A tryptophan flanked by two arginines, on a loop of an ArsR family transcriptional regulator, is the most distinctive residue of this binding site. An antibody Fv gathers around that loop and reaches across to the neighbouring helices.

Target sequence: MLKRPVGGQRLEILEWLRDPAAHFPPQRHGDPVEDGVTAAAVAAKLGVPLAVATTHLGLLAGIGAVRTKKIRWRTFYRPDEVRIAEVARMFEKGW

Starting Fv: VH: EVTLKESGPALVKPTQTLTLTCTFSGFSLSSSGIATGWIRQPPGKALEWLANIFSSDDKDYNPSLKNRLTISKDTSKNQVVLTMTNMDPVDTATYYCARLDEGEFLVWGQGTMVTVSS VL: DIQMTQSPSSLSASVGDRVTITCLASEDIYGDLAWYQQKPGKAPKLLIYAADTLQSGVPSRFSGSGSGTDYTLTISSLQPEDFATYYCQQNYGDALTFGGGTKVEIK

Predicted starting complex, target first:
Amino acid sequence: MLKRPVGGQRLEILEWLRDPAAHFPPQRHGDPVEDGVTAAAVAAKLGVPLAVATTHLGLLAGIGAVRTKKIRWRTFYRPDEVRIAEVARMFEKGW
Amino acid sequence: EVTLKESGPALVKPTQTLTLTCTFSGFSLSSSGIATGWIRQPPGKALEWLANIFSSDDKDYNPSLKNRLTISKDTSKNQVVLTMTNMDPVDTATYYCARLDEGEFLVWGQGTMVTVSS
Amino acid sequence: DIQMTQSPSSLSASVGDRVTITCLASEDIYGDLAWYQQKPGKAPKLLIYAADTLQSGVPSRFSGSGSGTDYTLTISSLQPEDFATYYCQQNYGDALTFGGGTKVEIK
């Protein structure tokens, strides 16, 4: 479990993705729990442009905290709980 | 700030193969979930989608043109490449690359005019 | 392919007018529709996605509505910078397709 990652907005996104039913409305495409959350849903929740949300999600995917799934024209993002826990342990040990 | 820039020949002869390059600045093509699309616009006419490529290397092509189109990427150069075979004067257009997200084209290059003429 | 038919193809309007542009899909697209603005010599700019969701930074005088096959872009009070060509685009089908465009001119 990530407790204190760098970047406040990216930490919030991770917390939301780990419990999408509590943080996001039903999606028009894909299931938030089974498939993951879209960048559009994250952008709406943050109040930022779609490109900004996609950049955050891409960075989280790049460090392995988030996995992606393409369904047609859309990418869905969901947490990688094992990797999030690893990052949280690294942070606590004072890397 | 993310920017895209198209490069390629301004003039192509009929039957030749067109090669266009889209170069990204301020962002990496290796980032997950990112897609790049190509769109063209003949002078005074509507937009026509050509192809997409995702960071996963999944590709989509306009069905009416797929026999003529190939899209690829080189993440080390931060570039996406489109080739279009057997060019014809009807293919004269401004060609754009754009960042595709959620099926929408969010960030566009300035476009490059390609004229197909003897 | 899903065909997108825009109407009108052009219109003339004055500053302050309410402008309505329609886009008809050849089959249900379930709200998977975007609107773009293009000024002469420039690339298109995204205005609205998911039929009715305003892109960040786009003035609130722009709005989108519709469902099924029928979609509408509305400019509530036309401004000088809104004279442009507008395109709809569907992203439901197996190909991304654009409408034919609507040119909004000063008159």

Every structure and outcome here is computed by a model that assesses predicted interfaces, and none is measured. Numbering runs sequentially along each chain, not by an antibody scheme. Binder residues are marked heavy or light, and unmarked residues belong to the target, including that tryptophan, Trp73, and its neighbours Arg72 and Arg74.

The first mutant is heavy F54W + D60N, in CDR-H2. Heavy Phe54 lies against Lys70 and Trp73, and heavy Asp60 also meets Trp73. After these changes, the binder is predicted to gain affinity over the starting design. Both new residues keep those partners, while heavy Asp58 gains a salt bridge to Lys70 and heavy Leu100 reaches Trp73, although some contacts elsewhere drop away. A broader ring and a neutral amide may fit the loop better, but neither is tested alone. Both are carried forward.

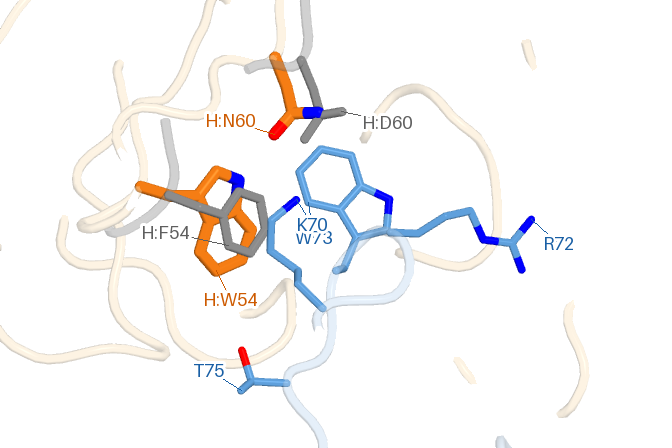
Heavy F54W + D60N, with old side chains in gray, new ones in orange, and target Lys70, Arg72, Trp73 and Thr75 in blue. Only one of the repeated predictions is pictured each time, with dashes for its possible hydrogen bonds; the discussion ignores those that don't recur across predictions.

Heavy W54F + E102D + L106D alters the ring beside Lys70 and Trp73 and two CDR-H3 residues. Heavy Glu102 hydrogen-bonds to the backbone of Ala39 and Ala40 and touches Arg74, while heavy Leu106 rests on Leu50 and Ala51. This mutant is a far weaker predicted hit than the best design so far. The phenylalanine loses Trp73, heavy Asp102 keeps only Arg74, and heavy Asp106 finds no lasting partner. The shorter acid probably cannot reach the backbone, and a charge is a poor substitute for leucine on a nonpolar patch, though the costs cannot be separated.

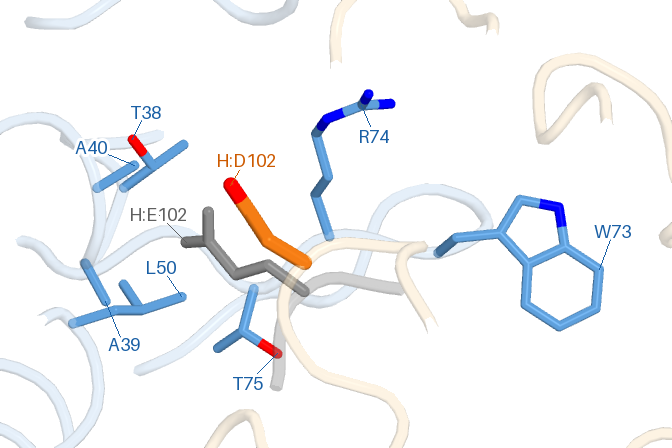
Heavy E102D with target residues including Ala39, Ala40, Leu50 and Arg74.

Light D32Y replaces a CDR-L1 aspartate that hydrogen-bonds to His29 and forms a salt bridge with Arg74. Following this change, the modelled complex shows essentially unchanged binding. The tyrosine lies against both residues, and Arg74 picks up a salt bridge with heavy Glu104 and a hydrogen bond with the backbone of light Asn91. These may compensate for the missing charge. The aspartate stays.

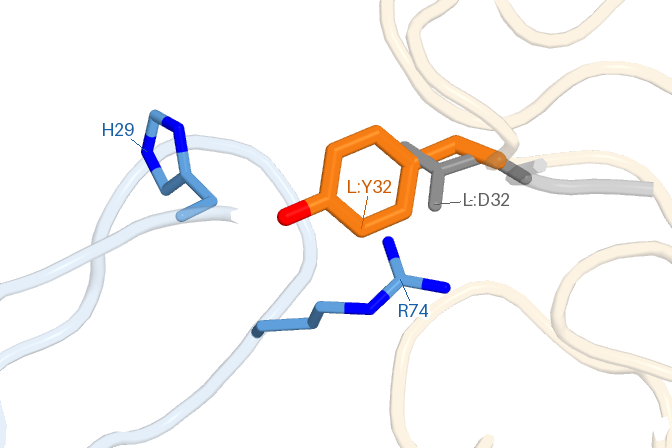
Light D32Y beside target His29 and Arg74.

Heavy E102K reverses the charge of the glutamate that meets Arg74 and the backbone of Ala39 and Ala40. After this change, the binder is expected to show a large loss in affinity relative to the best design so far. The mutant cannot be placed reliably on the target, so its contacts are unknown. Lysine cannot accept hydrogen bonds from backbone amides and would probably repel Arg74. The glutamate is retained.

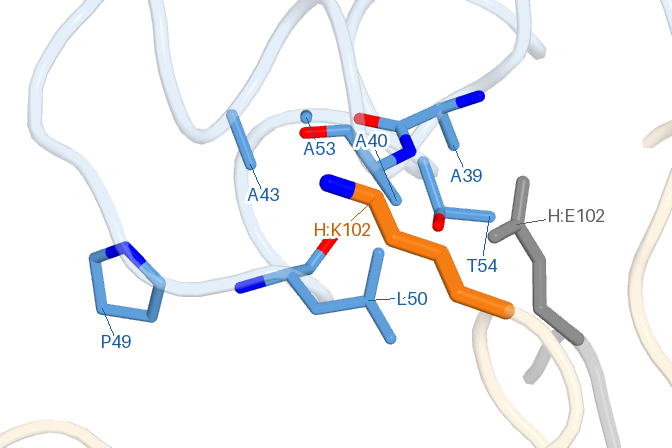
Heavy E102K laid onto the earlier design's pose, with target residues including Ala39, Ala40, Leu50 and Thr54.

Heavy S32A removes a hydroxyl from CDR-H1, where the serine only grazes Thr54, Gly58, Ala61, Thr68 and Tyr77. The binder with this change is a stronger predicted hit than the best design so far. Alanine touches the same residues just as lightly, and heavy Arg99 gains a hydrogen bond to the Ala51 backbone. The local contacts explain little, though shedding a poorly paired hydroxyl may make this spot easier to bury. The change is kept.

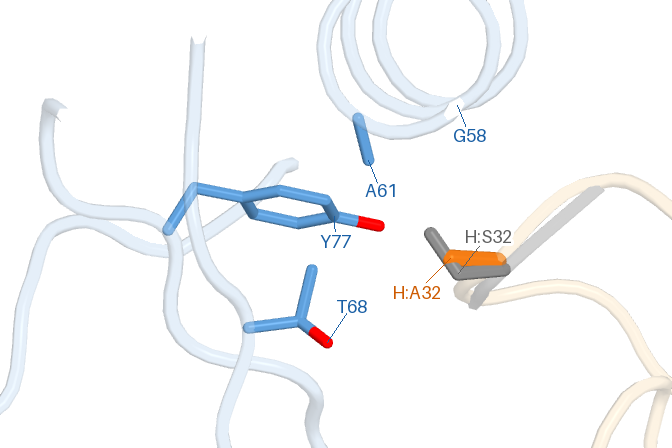
Heavy S32A among target Gly58, Ala61, Thr68 and Tyr77.

Light Y30F alters a CDR-L1 tyrosine whose backbone hydrogen-bonds to Arg28. Following this change, the complex shows about the same computed binding. Phenylalanine keeps the bond, as one would expect of a main-chain contact, so the hydroxyl appears dispensable. Elsewhere, heavy Glu102 gains a salt bridge to Arg74 and heavy Arg99 loses its bond to Ala51. The change is not adopted.

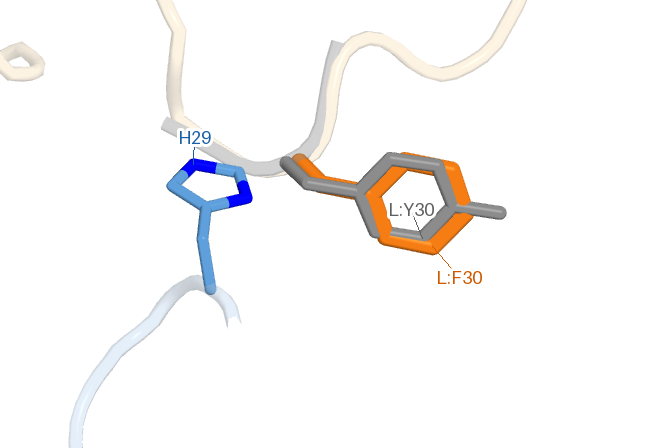
Light Y30F next to target His29.

Light Y92Q + L96Q puts two glutamines into CDR-L3. Light Tyr92 bonds to Arg72 through its own backbone, and light Leu96 sits against Trp73. After these changes, the binder is predicted to lose affinity relative to the best design so far. Both contacts persist, but heavy Leu100 comes away from Trp73 and heavy Glu102 no longer lies against Arg74. Polar amides may make poorer surroundings for this loop than a ring and a leucine, and either change could be responsible. Both are dropped.

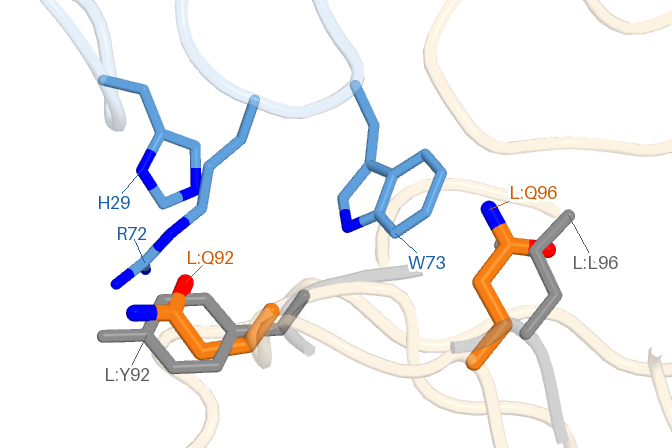
Light Y92Q + L96Q with target His29, Arg72 and Trp73.

Heavy N52F enlarges a CDR-H2 residue that only brushes Trp73. The resulting binder is modelled as a hit comparable to the best design so far. The new ring does settle against Trp73, but among several shifts elsewhere, heavy Ile34 loses Thr54 and heavy Asp101 loses Leu50. Gains at the loop may be offset at the helix. The asparagine remains.

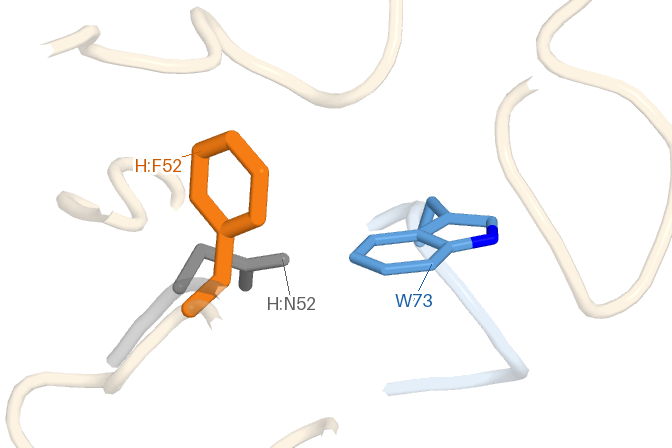
Heavy N52F at target Trp73, with the old binder laid onto the new pose.

Heavy S31L changes a CDR-H1 serine that rests on Gly58. Following this change, predicted binding is about level with the best design so far. Leucine spreads along the helix over Thr55, Gly58 and Leu59, yet the wider contact brings no evident benefit. The serine is left in place.

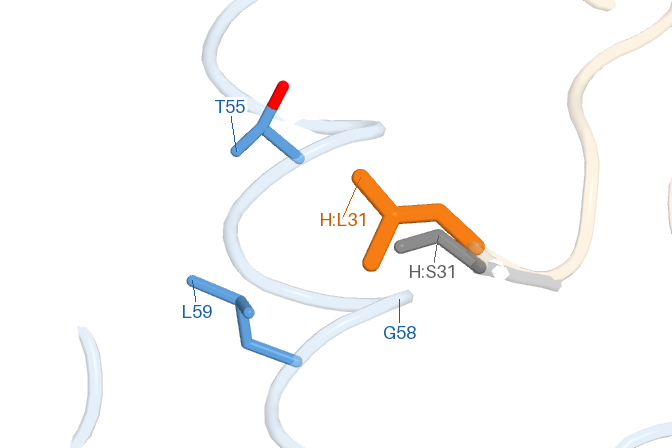
Heavy S31L along target Thr55, Gly58 and Leu59.

Light D32S revisits the aspartate that, in the current model, forms salt bridges with Arg28 and Arg74 and hydrogen-bonds to His29. After this change, the binder is expected to match the affinity of the best design so far. Serine gives up the salt bridges but hydrogen-bonds to His29 and Arg74. Together with the tyrosine result, this suggests that the position can engage those residues without a charge. The change is not carried forward.

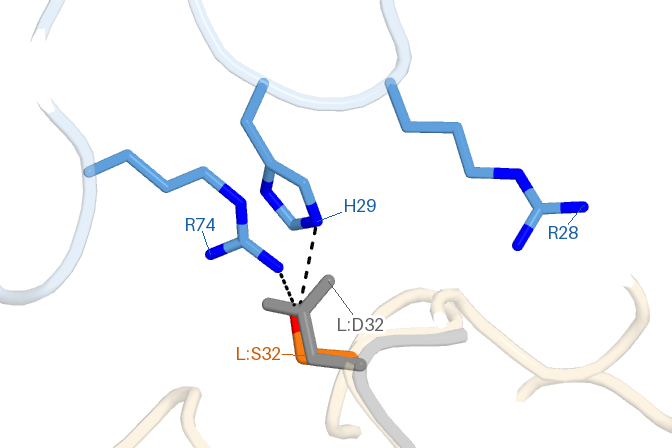
Light D32S with target Arg28, His29 and Arg74.

Heavy L100M + light T53V replaces a CDR-H3 leucine that touches Trp73 and a CDR-L2 threonine with no consistent target contact. The binder with this pair is a stronger computed hit than the best design so far. Methionine stays on Trp73, valine stays out of contact, and the backbones of light Gly31 and light Ala50 gain hydrogen bonds to Arg28. A small adjustment of the light-chain loops may contribute, but neither change can be credited alone. Both are kept.

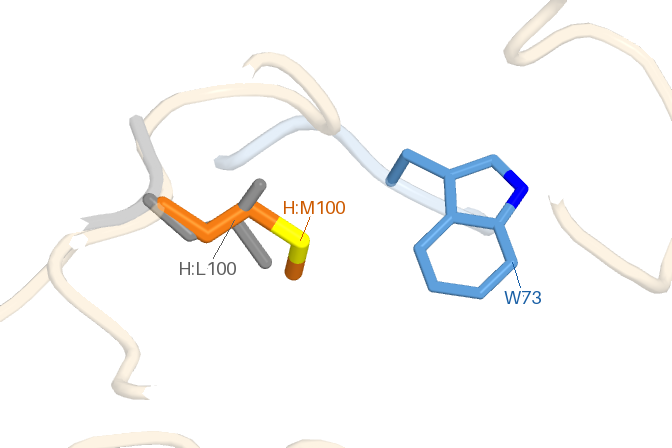
Heavy L100M beside target Trp73.

Heavy G33Y + N60D + L106I spans all three heavy CDRs. Heavy Gly33 has only faint contact with Thr54, Thr75 and Tyr77, heavy Asn60 meets Trp73, and heavy Leu106 covers Leu50 and Ala51. Following these changes, the modelled complex shows impaired binding. The tyrosine reaches Ala61 and Thr68 and the aspartate pairs with Lys70, but heavy Asp58 loses its own salt bridge there. The isoleucine merely skims Ala51, heavy Ile34 leaves Thr54, and heavy Met100 leaves Trp73. The new contacts seem to come at the expense of more useful ones, and none of the changes is kept.

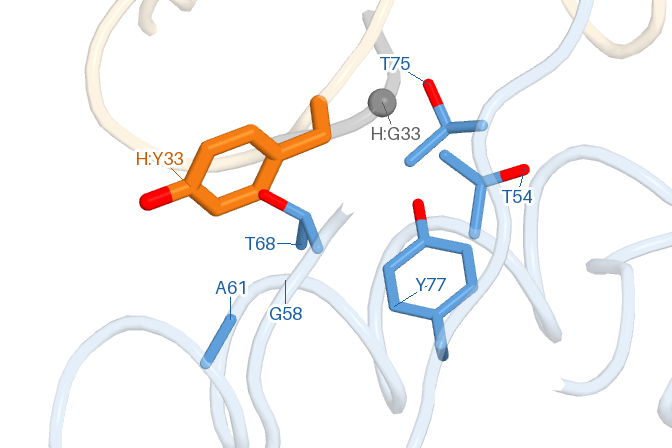
Heavy G33Y with target Thr54, Gly58, Ala61, Thr68, Thr75 and Tyr77.

Heavy D101S + light D32G removes two acids. Heavy Asp101 touches Leu50 and hydrogen-bonds to Thr54, while light Asp32 holds His29 and Arg74. After these changes, predicted affinity falls far below that of the best design so far. Serine keeps the Thr54 bond but not Leu50, glycine hardly reaches its partners, and heavy Glu102 loses its bonds to the Ala39 and Ala40 backbone. Since tyrosine and serine are tolerated at light position 32, lost charge there is an unlikely explanation by itself. Having no side chain there, a shift in CDR-H3, or both may be the cause. Both aspartates stay.

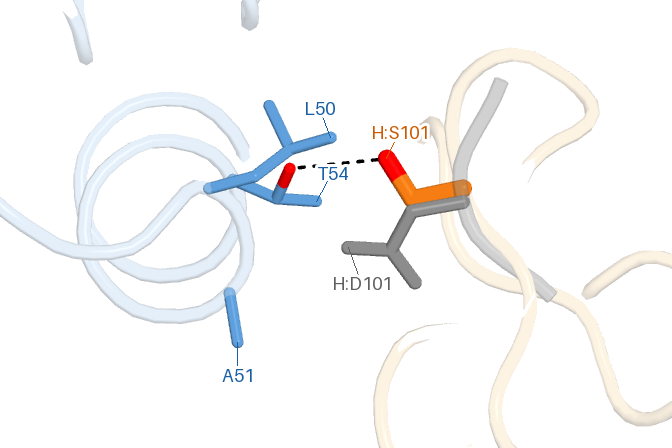
Heavy D101S near target Leu50, Ala51 and Thr54.

Heavy S31L + T36V + M100S changes a serine now in slight contact with Gly58 and Leu59, a CDR-H1 threonine with no regular target partner, and the methionine on Trp73. This mutant is a stronger predicted hit than the best design so far. Leucine settles on Gly58 and Leu59, neither the valine nor the new serine holds the target, and heavy Leu106 loses Ala51. The contacts do not explain the gain. Heavy S31L alone is neutral in an earlier background, so the other changes or the combination may matter, perhaps through loop shape. All three are carried forward.

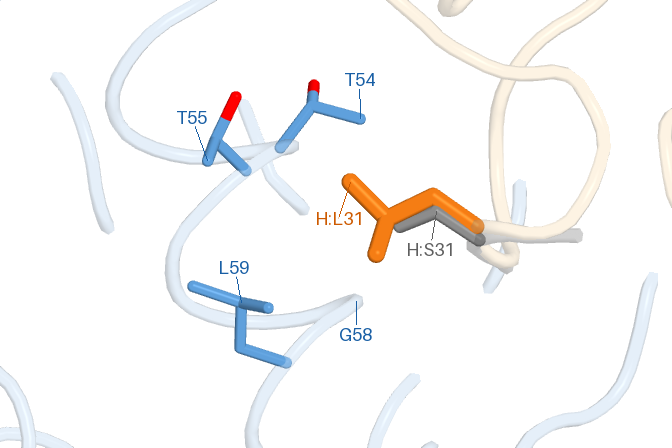
Heavy S31L with target Thr54, Thr55, Gly58 and Leu59.

Heavy W54N + heavy E102Y + light S56M replaces the ring on Lys70 and Trp73, the glutamate that links Ala39, Ala40 and Arg74, and a CDR-L2 serine on Pro49. Following these changes, computed binding is severely impaired. Asparagine scarcely reaches Lys70. Tyrosine hydrogen-bonds to Thr54 and Tyr77 in place of the glutamate's bonds, and methionine extends over Gly47, Val48 and Pro49. These contacts probably cannot make up for the lost ring and carboxylate, in keeping with the other replacements of heavy Glu102. The mutant is set aside.

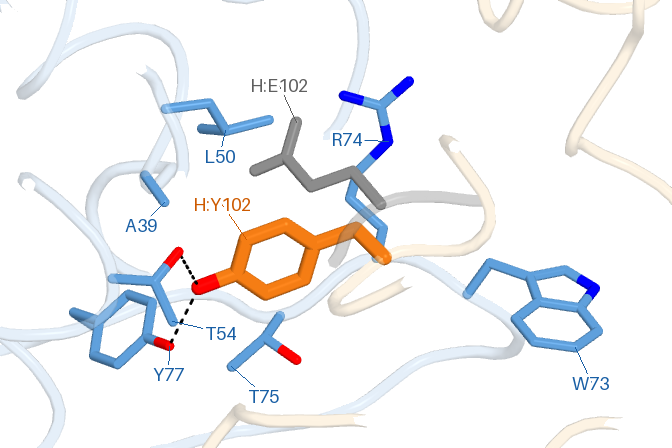
Heavy E102Y with target residues including Ala39, Thr54, Arg74 and Tyr77.

The best design overall carries heavy S31L + S32A + T36V + F54W + D60N + L100S and light T53V, and is predicted to bind far better than the start.

Its sequence: VH: EVTLKESGPALVKPTQTLTLTCTFSGFSLSLAGIAVGWIRQPPGKALEWLANIWSSDDKNYNPSLKNRLTISKDTSKNQVVLTMTNMDPVDTATYYCARSDEGEFLVWGQGTMVTVSS VL: DIQMTQSPSSLSASVGDRVTITCLASEDIYGDLAWYQQKPGKAPKLLIYAADVLQSGVPSRFSGSGSGTDYTLTISSLQPEDFATYYCQQNYGDALTFGGGTKVEIK

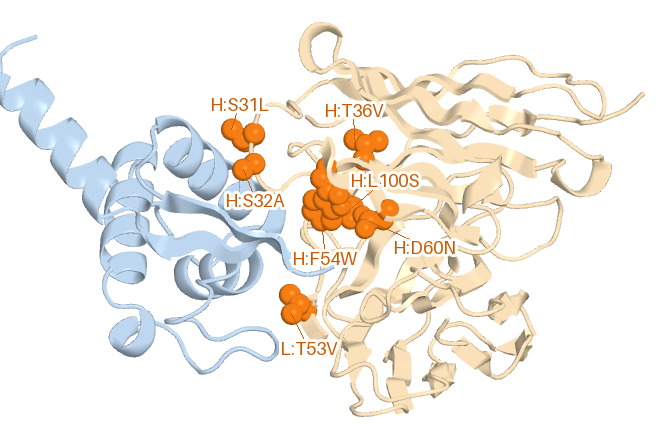
The whole final complex, with the target in pale blue, the binder in pale orange, and side chains that differ from the start as orange spheres.

The predictions most clearly favor a glutamate at heavy 102, long enough to reach the backbone of Ala39 and Ala40 while pairing with Arg74. Every mutant that replaces it fares far worse, although only lysine is tested alone. They also favor enclosing Trp73 with aromatic and uncharged side chains: heavy Trp49, heavy Trp54, heavy Asn60 and light Leu96. Acids meet the loop's basic residues, heavy Asp58 at Lys70 and light Asp94 at Arg72, though neither is varied. On the helical face, the preferred design has alanine at heavy 32, keeps heavy Asp101 against Leu50 and Thr54, and retains leucine at heavy 106.

Light 32 accepts aspartate, serine or tyrosine, each of which engages His29 and Arg74, and heavy 100 need not touch the target. The predictions argue against shortening heavy Glu102 or reversing its charge. Less certainly, because these changes come in groups, they disfavor shrinking heavy Trp54, putting glutamines at light 92 and 96, and trimming heavy Asp101 and light Asp32 together. Added bulk earns little merely by touching more of the target, and the favored designs preserve the setting of Trp73 and the bonds made by heavy Glu102.